Fitting a helical minibinder to a Neisseria DUF2846 protein

How does a helix grip a surface made largely of loop? This site on a DUF2846 domain-containing protein from Neisseria mixes exposed backbone, which offers hydrogen bonds, with greasy side chains, which favor burial. A binder has to serve both kinds of chemistry. All structures and outcomes here are computed predictions, untested by experiment.

Target sequence: MLKTILSTTSILIITACSTTPITVSNGSIVPEHLIYEKNIVKQNDDPSKGNITILRDAGFTGAACSYDITLNNKKIFSIQQNQYLTIALEPGEYFLGASTGGGLCPNTQLTQDVNLKAGENREYRISISSNFQHMFTRQK

Starting binder: DDNDHMNYQLRQALNNAQRGVRQYRHARGEVRRQMRQLLRLLAANALYKYRRYGSEVAREAYRYLQRALRQL

In silico complex, binder last:
Amino acid sequence: MLKTILSTTSILIITACSTTPITVSNGSIVPEHLIYEKNIVKQNDDPSKGNITILRDAGFTGAACSYDITLNNKKIFSIQQNQYLTIALEPGEYFLGASTGGGLCPNTQLTQDVNLKAGENREYRISISSNFQHMFTRQK
Amino acid sequence: DDNDHMNYQLRQALNNAQRGVRQYRHARGEVRRQMRQLLRLLAANALYKYRRYGSEVAREAYRYLQRALRQL
């Protein structure tokens, strides 16, 4: 009598509508025409400043969305899928915002309160879930 | 001008949607269902932006997205 081997195959659910995280090594830098405040883009290592990296996920779900990034309610750059940008700022308190009012996505405003310290390296991720929930979350 | 910025973003969004539809044109099952649901949401927003702002880019996006939905 042959033993029936019940193989539990892990179903890899490929959700095309959820987005995938990127890194600075595999993403694309925000192109210059989408950067409105060029003077705050990190050019070199300055230990007197703090760094904020914004990374936007790749994937079809966000492909028709444009995010405007704001600092203290001032638009500083726009970010498309698979893109990142690092800004360097004086230490202090900032309102960091991500708005989806551009492109084909409904208006959404997401914010982070940032108390930035000298030498600090923060990372924030923009992602969209399979339920189309927009998220703006600190990674580091 | 705010309208020019909006139309630039809409053009980029439409281009990206077209690439995404081409990438997933053979999707099946739950992936296809989620893609169709996403396209319906984008089409609704394109129509809203056309009606609210008179954007011809938004109208073009709406027509494309409706056509893509019929083909998927």

The binder has three helices. The first lies against the target's Ala63, Ala64 and a loop running from Gly101 to Pro106. The second reaches that loop too, along with the target's Phe60 and Phe132. Each round mutates the best design so far and is compared with it.

Problem, round 1: What do Ala13→Tyr in the first helix and Leu38→Phe in the second do?

Solution: Predicted affinity is lower, and the complex cannot be placed reliably. Binder Ala13 originally nestles against the target's Ala64, Gly103 and Leu104, and Leu38 against its Phe60, Thr61 and Phe132. Either ring might crowd its surroundings.

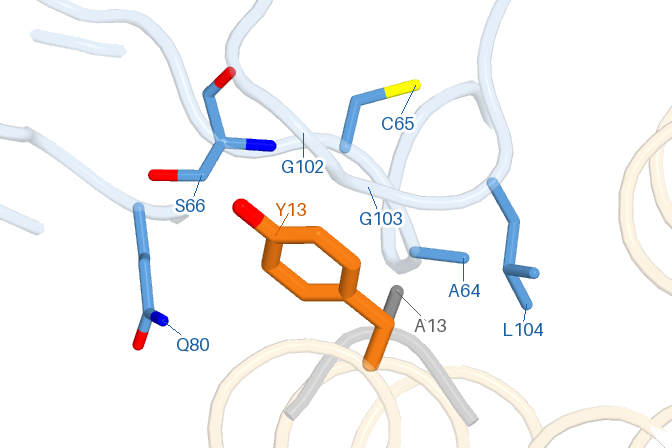
Ala13→Tyr near target Ala64, Gly103 and Leu104, with the old side chain gray, the new one orange and target residues blue. These views use one predicted model apiece and draw its polar contacts as dashes; a bond that most other predictions lack is treated as absent in the text.

Problem, round 2: How do His5→Asn and Asn16→Leu, both in the first helix, fare?

Solution: The variant is inferior by the score, with an uncertain binding position. Binder His5 has no stable contact to lose, while Asn16 hydrogen-bonds to the backbone of target Ala63. Leucine cannot make that bond, though its shape or the other mutation could also be responsible.

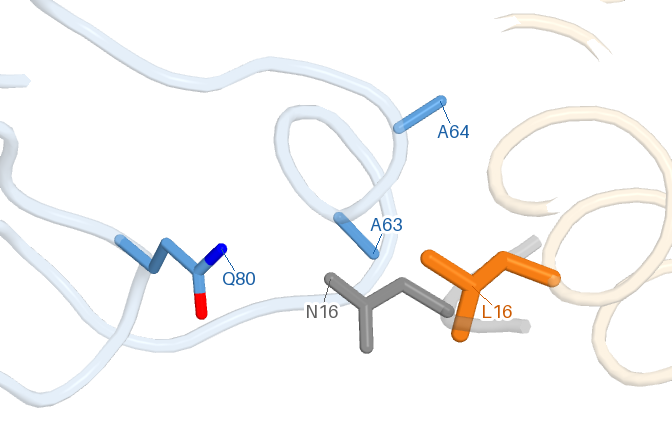
Asn16→Leu beside target Ala63, Ala64 and Gln80.

Problem, round 3: What about Asn16→Phe with its neighbor Ala17→Ser?

Solution: This pair is predicted to bind more weakly, and no dependable arrangement emerges. A large ring replaces the amide facing target Ala63, and a hydroxyl joins the methyl that grazes target Phe60. Crowding is plausible but unproven.

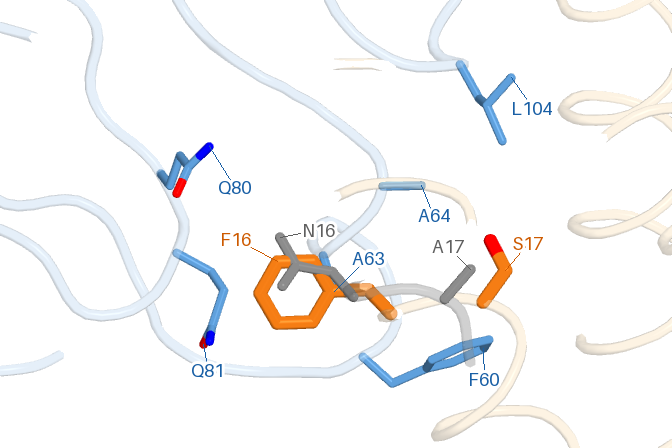
Asn16→Phe and Ala17→Ser near target Phe60, Ala63 and Leu104.

Problem, round 4: What follows from His5→Glu and Ala13→Trp in the first helix?

Solution: Predicted affinity is lower, again without a trustworthy complex. Tryptophan may need more room than alanine has against the target's Ala64 and Gly103, although the added negative charge cannot be ruled out. The starting binder remains the best design so far.

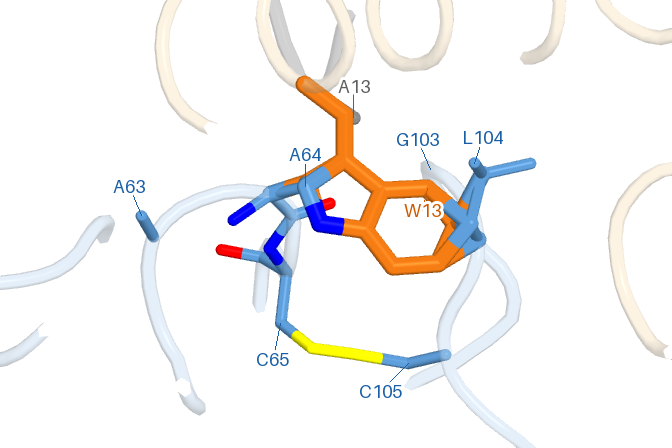
Ala13→Trp near target Ala64, Gly103 and Leu104.

Problem, round 5: How does the second helix respond to Val31→Phe and Leu42→Gln?

Solution: The design is superior by the score, and both mutations carry forward. Where valine only brushes target Ala16, phenylalanine rests against target Thr15 and Ala16. Binder Gln42 keeps leucine's contact with target Leu104 but gives up Ala64, and binder Asn45 loses its hydrogen bond to the Leu104 backbone. The ring's longer reach may outweigh those losses, but neither mutation is tested alone.

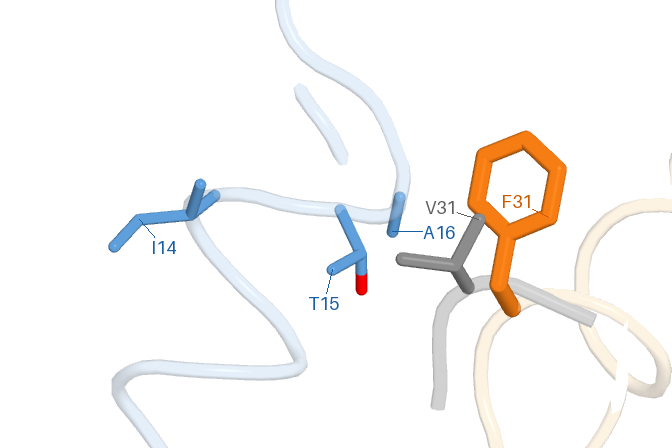
Val31→Phe beside target Ile14, Thr15 and Ala16.

Problem, round 6: What happens with Ala13→Gly alone, midway along the first helix?

Solution: Predicted affinity is much higher, and the glycine stays. It only skims the target's Ala64 and Leu104, where alanine presses against these and Gly103. Elsewhere, binder His5 gains a hydrogen bond to target Lys75, and binder Lys49 gains one to the Cys105 backbone. Binder Tyr8, Gln9 and Leu10 shed contacts with target His33, Ser66 and Leu104, respectively. Glycine usually destabilizes a helix, but losing the methyl may let this one settle better against the target.

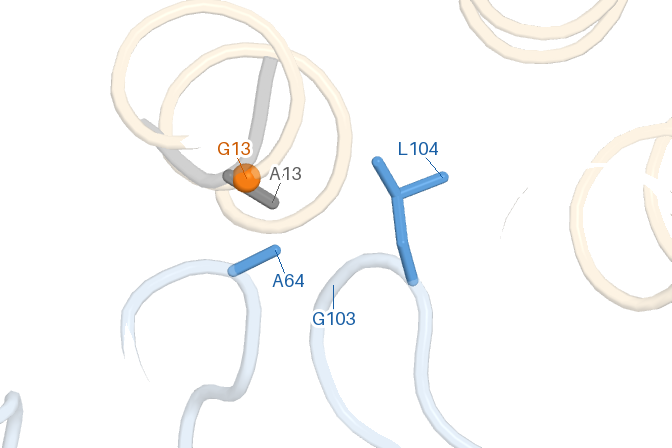
Ala13→Gly facing target Ala64, Gly103 and Leu104.

Problem, round 7: One helical turn earlier, what does Gln9→Arg do?

Solution: The variant is predicted to bind much more weakly. Glutamine touches the target's Ser66 and Gly102 and hydrogen-bonds to its Asp68. Arginine forms a salt bridge with Asp68 and hydrogen bonds to target Tyr36, Ser66 and Ser78. However, binder His5 loses its bonds to target Asp68 and Lys75, and binder Lys49 loses the Gly101 backbone. Attractive local bonds seem to come at the expense of the wider network.

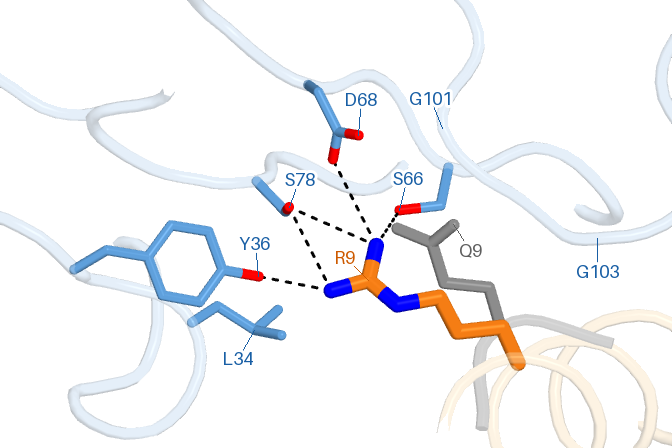
Gln9→Arg among target Tyr36, Ser66, Asp68 and Ser78.

Problem, round 8: What is the effect of Asn16→Ala in the first helix?

Solution: Predicted affinity is essentially unchanged, and the mutation is not kept. Alanine still touches target Ala63 without the backbone hydrogen bond, and binder Gln34 loses its bond to the target's Cys17 backbone. The asparagine's bond appears dispensable, so the leucine and phenylalanine variants probably suffer for another reason, perhaps bulk.

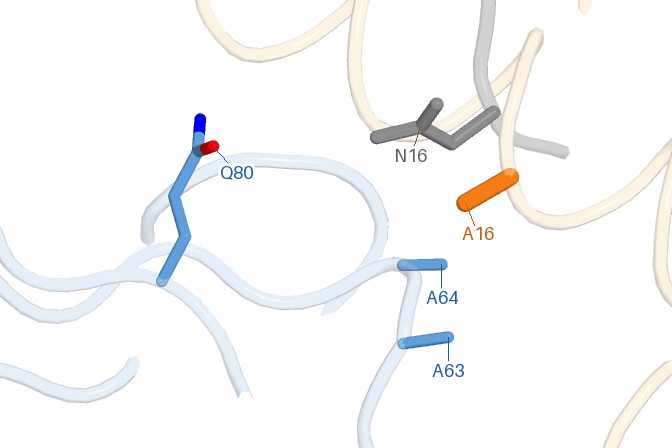
Asn16→Ala beside target Ala63, Ala64 and Gln80.

Problem, round 9: How do Gly13→Ala, Asn16→Glu, Gln23→Gly and Phe31→Gln work together?

Solution: They are far inferior by the score. Binder Ala13 regains its old contacts, while binder His5 loses target Asp68 and Lys75. Glu16 touches target Ala63 without a hydrogen bond, position 23 remains uninvolved, and Gln31 trades target Thr15 for target Ile13 and Cys17. Round 6 makes the restored methyl a likely contributor.

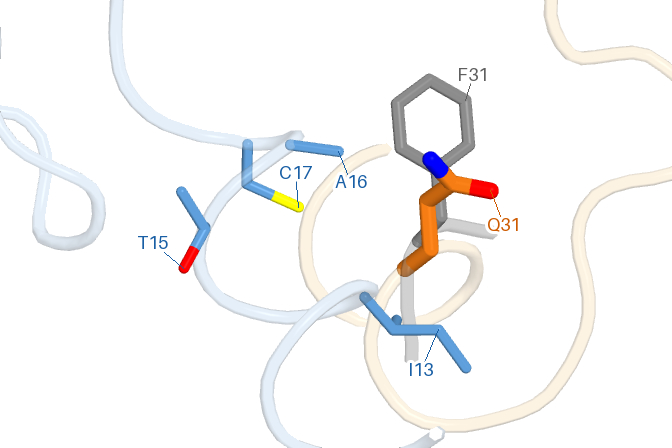
Phe31→Gln near target Ile13, Thr15 and Cys17.

Problem, round 10: What does the shorter amide of Gln9→Asn do?

Solution: Predicted affinity is much lower. Asparagine still touches the target's Ser66 and Gly102 but no longer bonds to its Asp68. Binder His5 and Lys49 also lose target Lys75 and Gly101, respectively, as they do with arginine. Glutamine's intermediate length seems to suit this network.

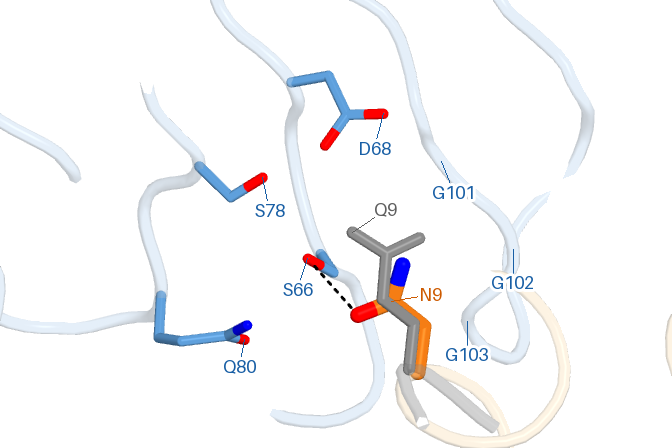
Gln9→Asn near target Ser66, Asp68 and Gly102.

Problem, round 11: What comes of Asn3→Phe and Asn16→Ala in the first helix, with Gln34→Tyr and Leu41→Lys in the second?

Solution: The combination is predicted to bind more tightly and becomes the best design so far. Binder Tyr34 gives up glutamine's backbone bond to target Cys17 but still touches that residue, extends to target Ser130 and Phe132, and hydrogen-bonds to target Thr61. Lys41 lies against Phe132 as leucine did, binder Ala16 stays on target Ala63, and Phe3 makes no lasting contact. Tyrosine, offering both ring and hydroxyl, is a plausible contributor, though it is not isolated.

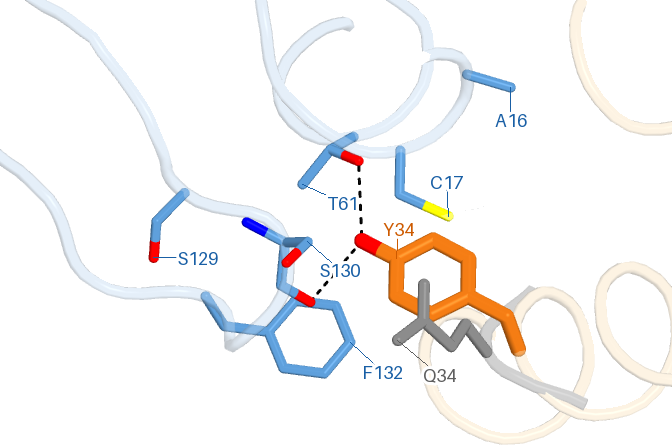
Gln34→Tyr among target Cys17, Thr61, Ser130 and Phe132.

Problem, round 12: How do Leu10→His, Gly13→Ile, Ala17→Phe and Lys49→Tyr fare around the target's loop?

Solution: Predicted affinity is far lower, and the binder's placement is unresolved. The first three positions previously only graze the target, while Lys49 bonds to the backbone of its Gly101 and Gly103. Added bulk at binder positions 13 and 17, or loss of the lysine's amino group, could each matter.

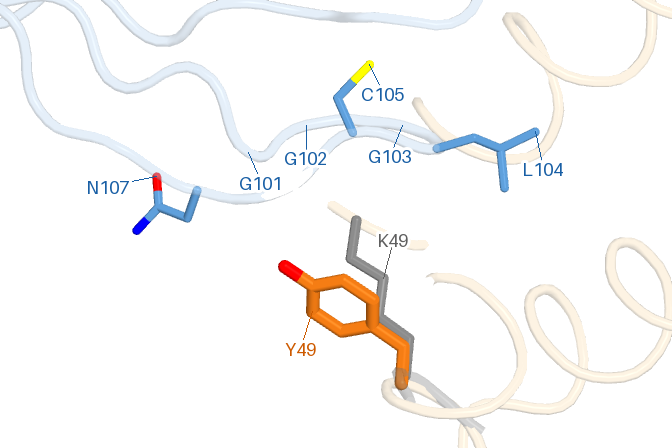
Lys49→Tyr near target Gly101 and Gly103, with the variant overlaid on the earlier design's pose.

Problem, round 13: What does Lys41→Pro do within the second helix?

Solution: It is far inferior by the score. Lysine's contact with target Phe132 disappears, and proline merely brushes target Leu104. Binder His5 swaps target Asp68 for Tyr36. Proline lacks the backbone NH that helices rely on, so distortion may compound the lost contact.

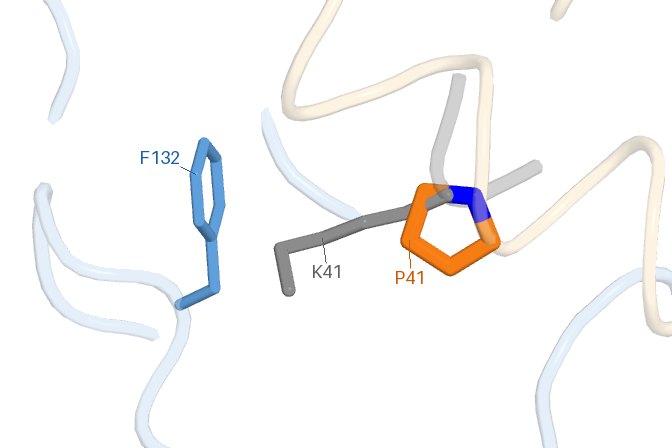
Lys41→Pro beside target Phe132.

Problem, round 14: What if Gly13→Ala and Tyr34→Gln restore two starting residues?

Solution: The design is predicted to bind much more weakly. Binder Gln34 touches target Cys17 and Ser130 but loses Phe132 and the Thr61 hydrogen bond. Binder Ala13 presses on the loop again, while His5 loses target Asp68 and Lys75, and Tyr8 its bond to target His33. Both reversions may contribute.

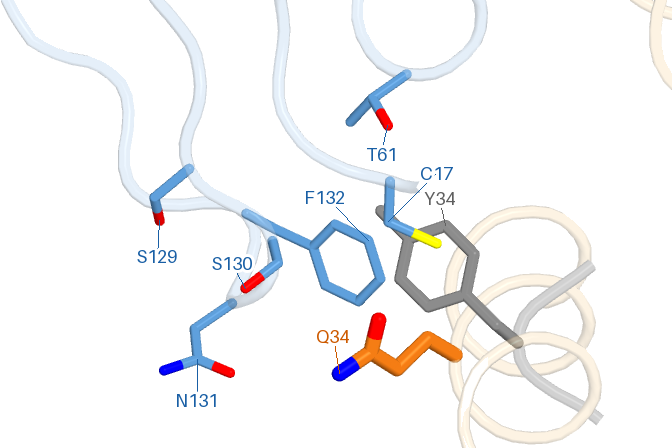
Tyr34→Gln near target Cys17, Thr61, Ser130 and Phe132.

Problem, round 15: How do Gly20→Thr in the first helix and Asn45→Trp in the second perform?

Solution: Predicted affinity is lower. Threonine meets target Phe60 more fully than glycine does. Tryptophan lies against target Cys105 and Pro106, but forfeits asparagine's contact with Leu104 and its bond to the Cys105 backbone. The extra packing may not repay that loss.

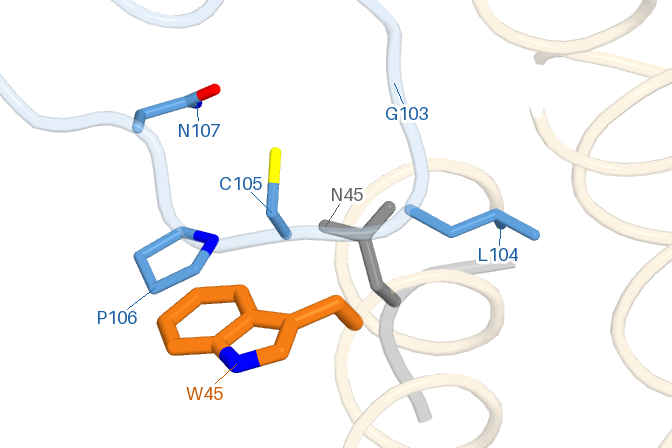
Asn45→Trp near target Leu104, Cys105 and Pro106.

Problem, round 16: What results from Gln9→Asn, Ala16→Met, Phe31→Trp and Gln42→Gly?

Solution: The variant is far inferior by the score and has no reliable pose. Asn9 is already costly alone in round 10. The other mutations enlarge side chains facing the target's Ala63, Cys17 and Phe60 and remove one touching its Leu104, with effects that cannot be separated.

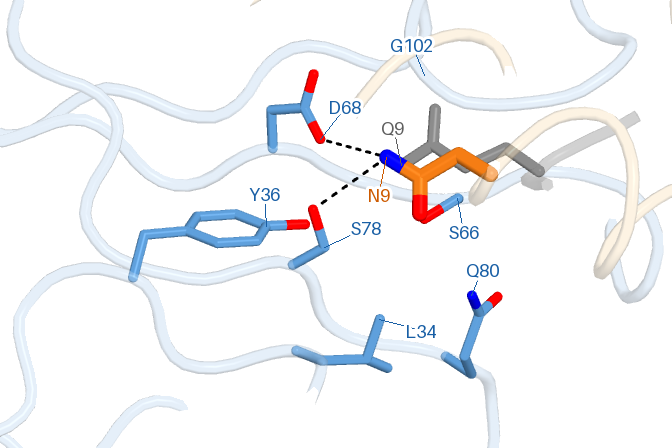
Gln9→Asn near target Ser66, Asp68 and Gly102.

Problem, round 17: What does Asn45→Asp, a change of charge with little change of shape, do in the second helix?

Solution: Predicted affinity is much lower. Aspartate retains the contacts with target Leu104 and Cys105, including the backbone hydrogen bond, so contacts do not explain the drop. One possibility is the cost of burying a negative charge near backbone carbonyls.

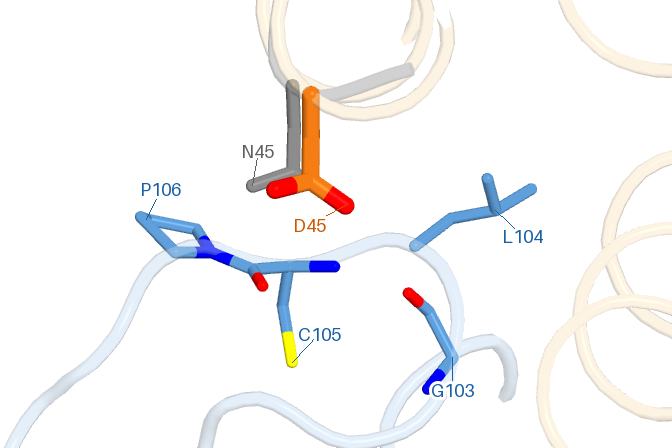
Asn45→Asp beside target Leu104 and Cys105.

Problem, round 18: Next door, what does Ala46→Leu do?

Solution: It is predicted to bind more weakly. Leucine packs against target Leu104, which alanine hardly reaches. Binder Asn45 loses its own packing there, gaining a bond to the Leu104 backbone and contact with target Pro106, while binder Tyr8 leaves target Leu34. The larger side chain may displace its neighbor.

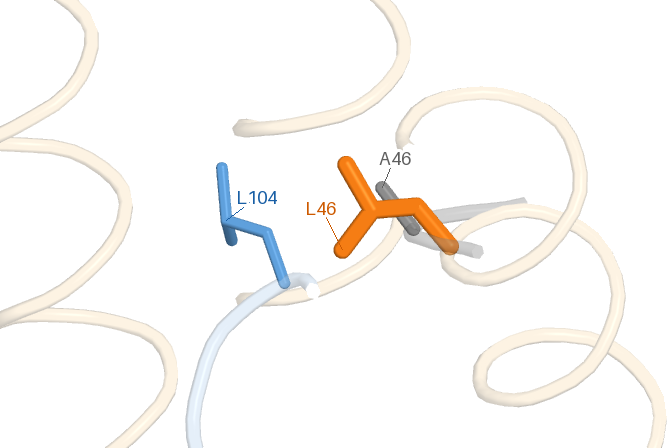
Ala46→Leu beside target Leu104.

The best design overall comes from round 11. It carries Asn3→Phe, Ala13→Gly, Asn16→Ala, Val31→Phe, Gln34→Tyr, Leu41→Lys and Leu42→Gln. Its predicted affinity is much higher than the starting binder's, and its interface is modelled with confidence.

Final binder: DDFDHMNYQLRQGLNAAQRGVRQYRHARGEFRRYMRQLLRKQAANALYKYRRYGSEVAREAYRYLQRALRQL

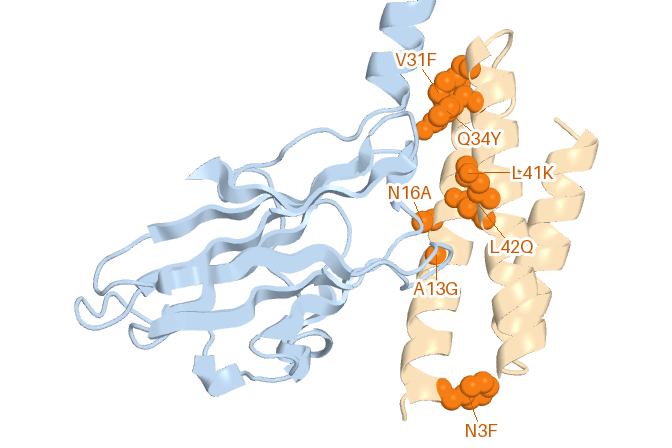
The final complex, with the target pale blue, the binder pale orange and side chains that differ from the start as orange spheres.

The predictions favor a first helix that leaves room for the target. Glycine at binder position 13 gives the clearest gain, and either alanine or asparagine serves at 16. Toward the helix's start, binder His5 and Gln9 bond to target Asp68, with His5 also reaching Lys75 and Tyr8 reaching His33. Position 9 prefers glutamine to a longer or shorter replacement.

Around the target's Cys17, Phe60 and Phe132, the favored design supplies rings and carbon chains: binder Tyr24, Phe31, Tyr34, Met35, Leu38 and Lys41, though none is tested singly except position 41. At the target's loop it uses polar residues, with binder Gln42 against Leu104 and neutral Asn45 and positive Lys49 bonding to backbone. The predictions advise against bulk at binder positions 13 and 46, and possibly 16, against proline at 41 and against a negative charge at 45.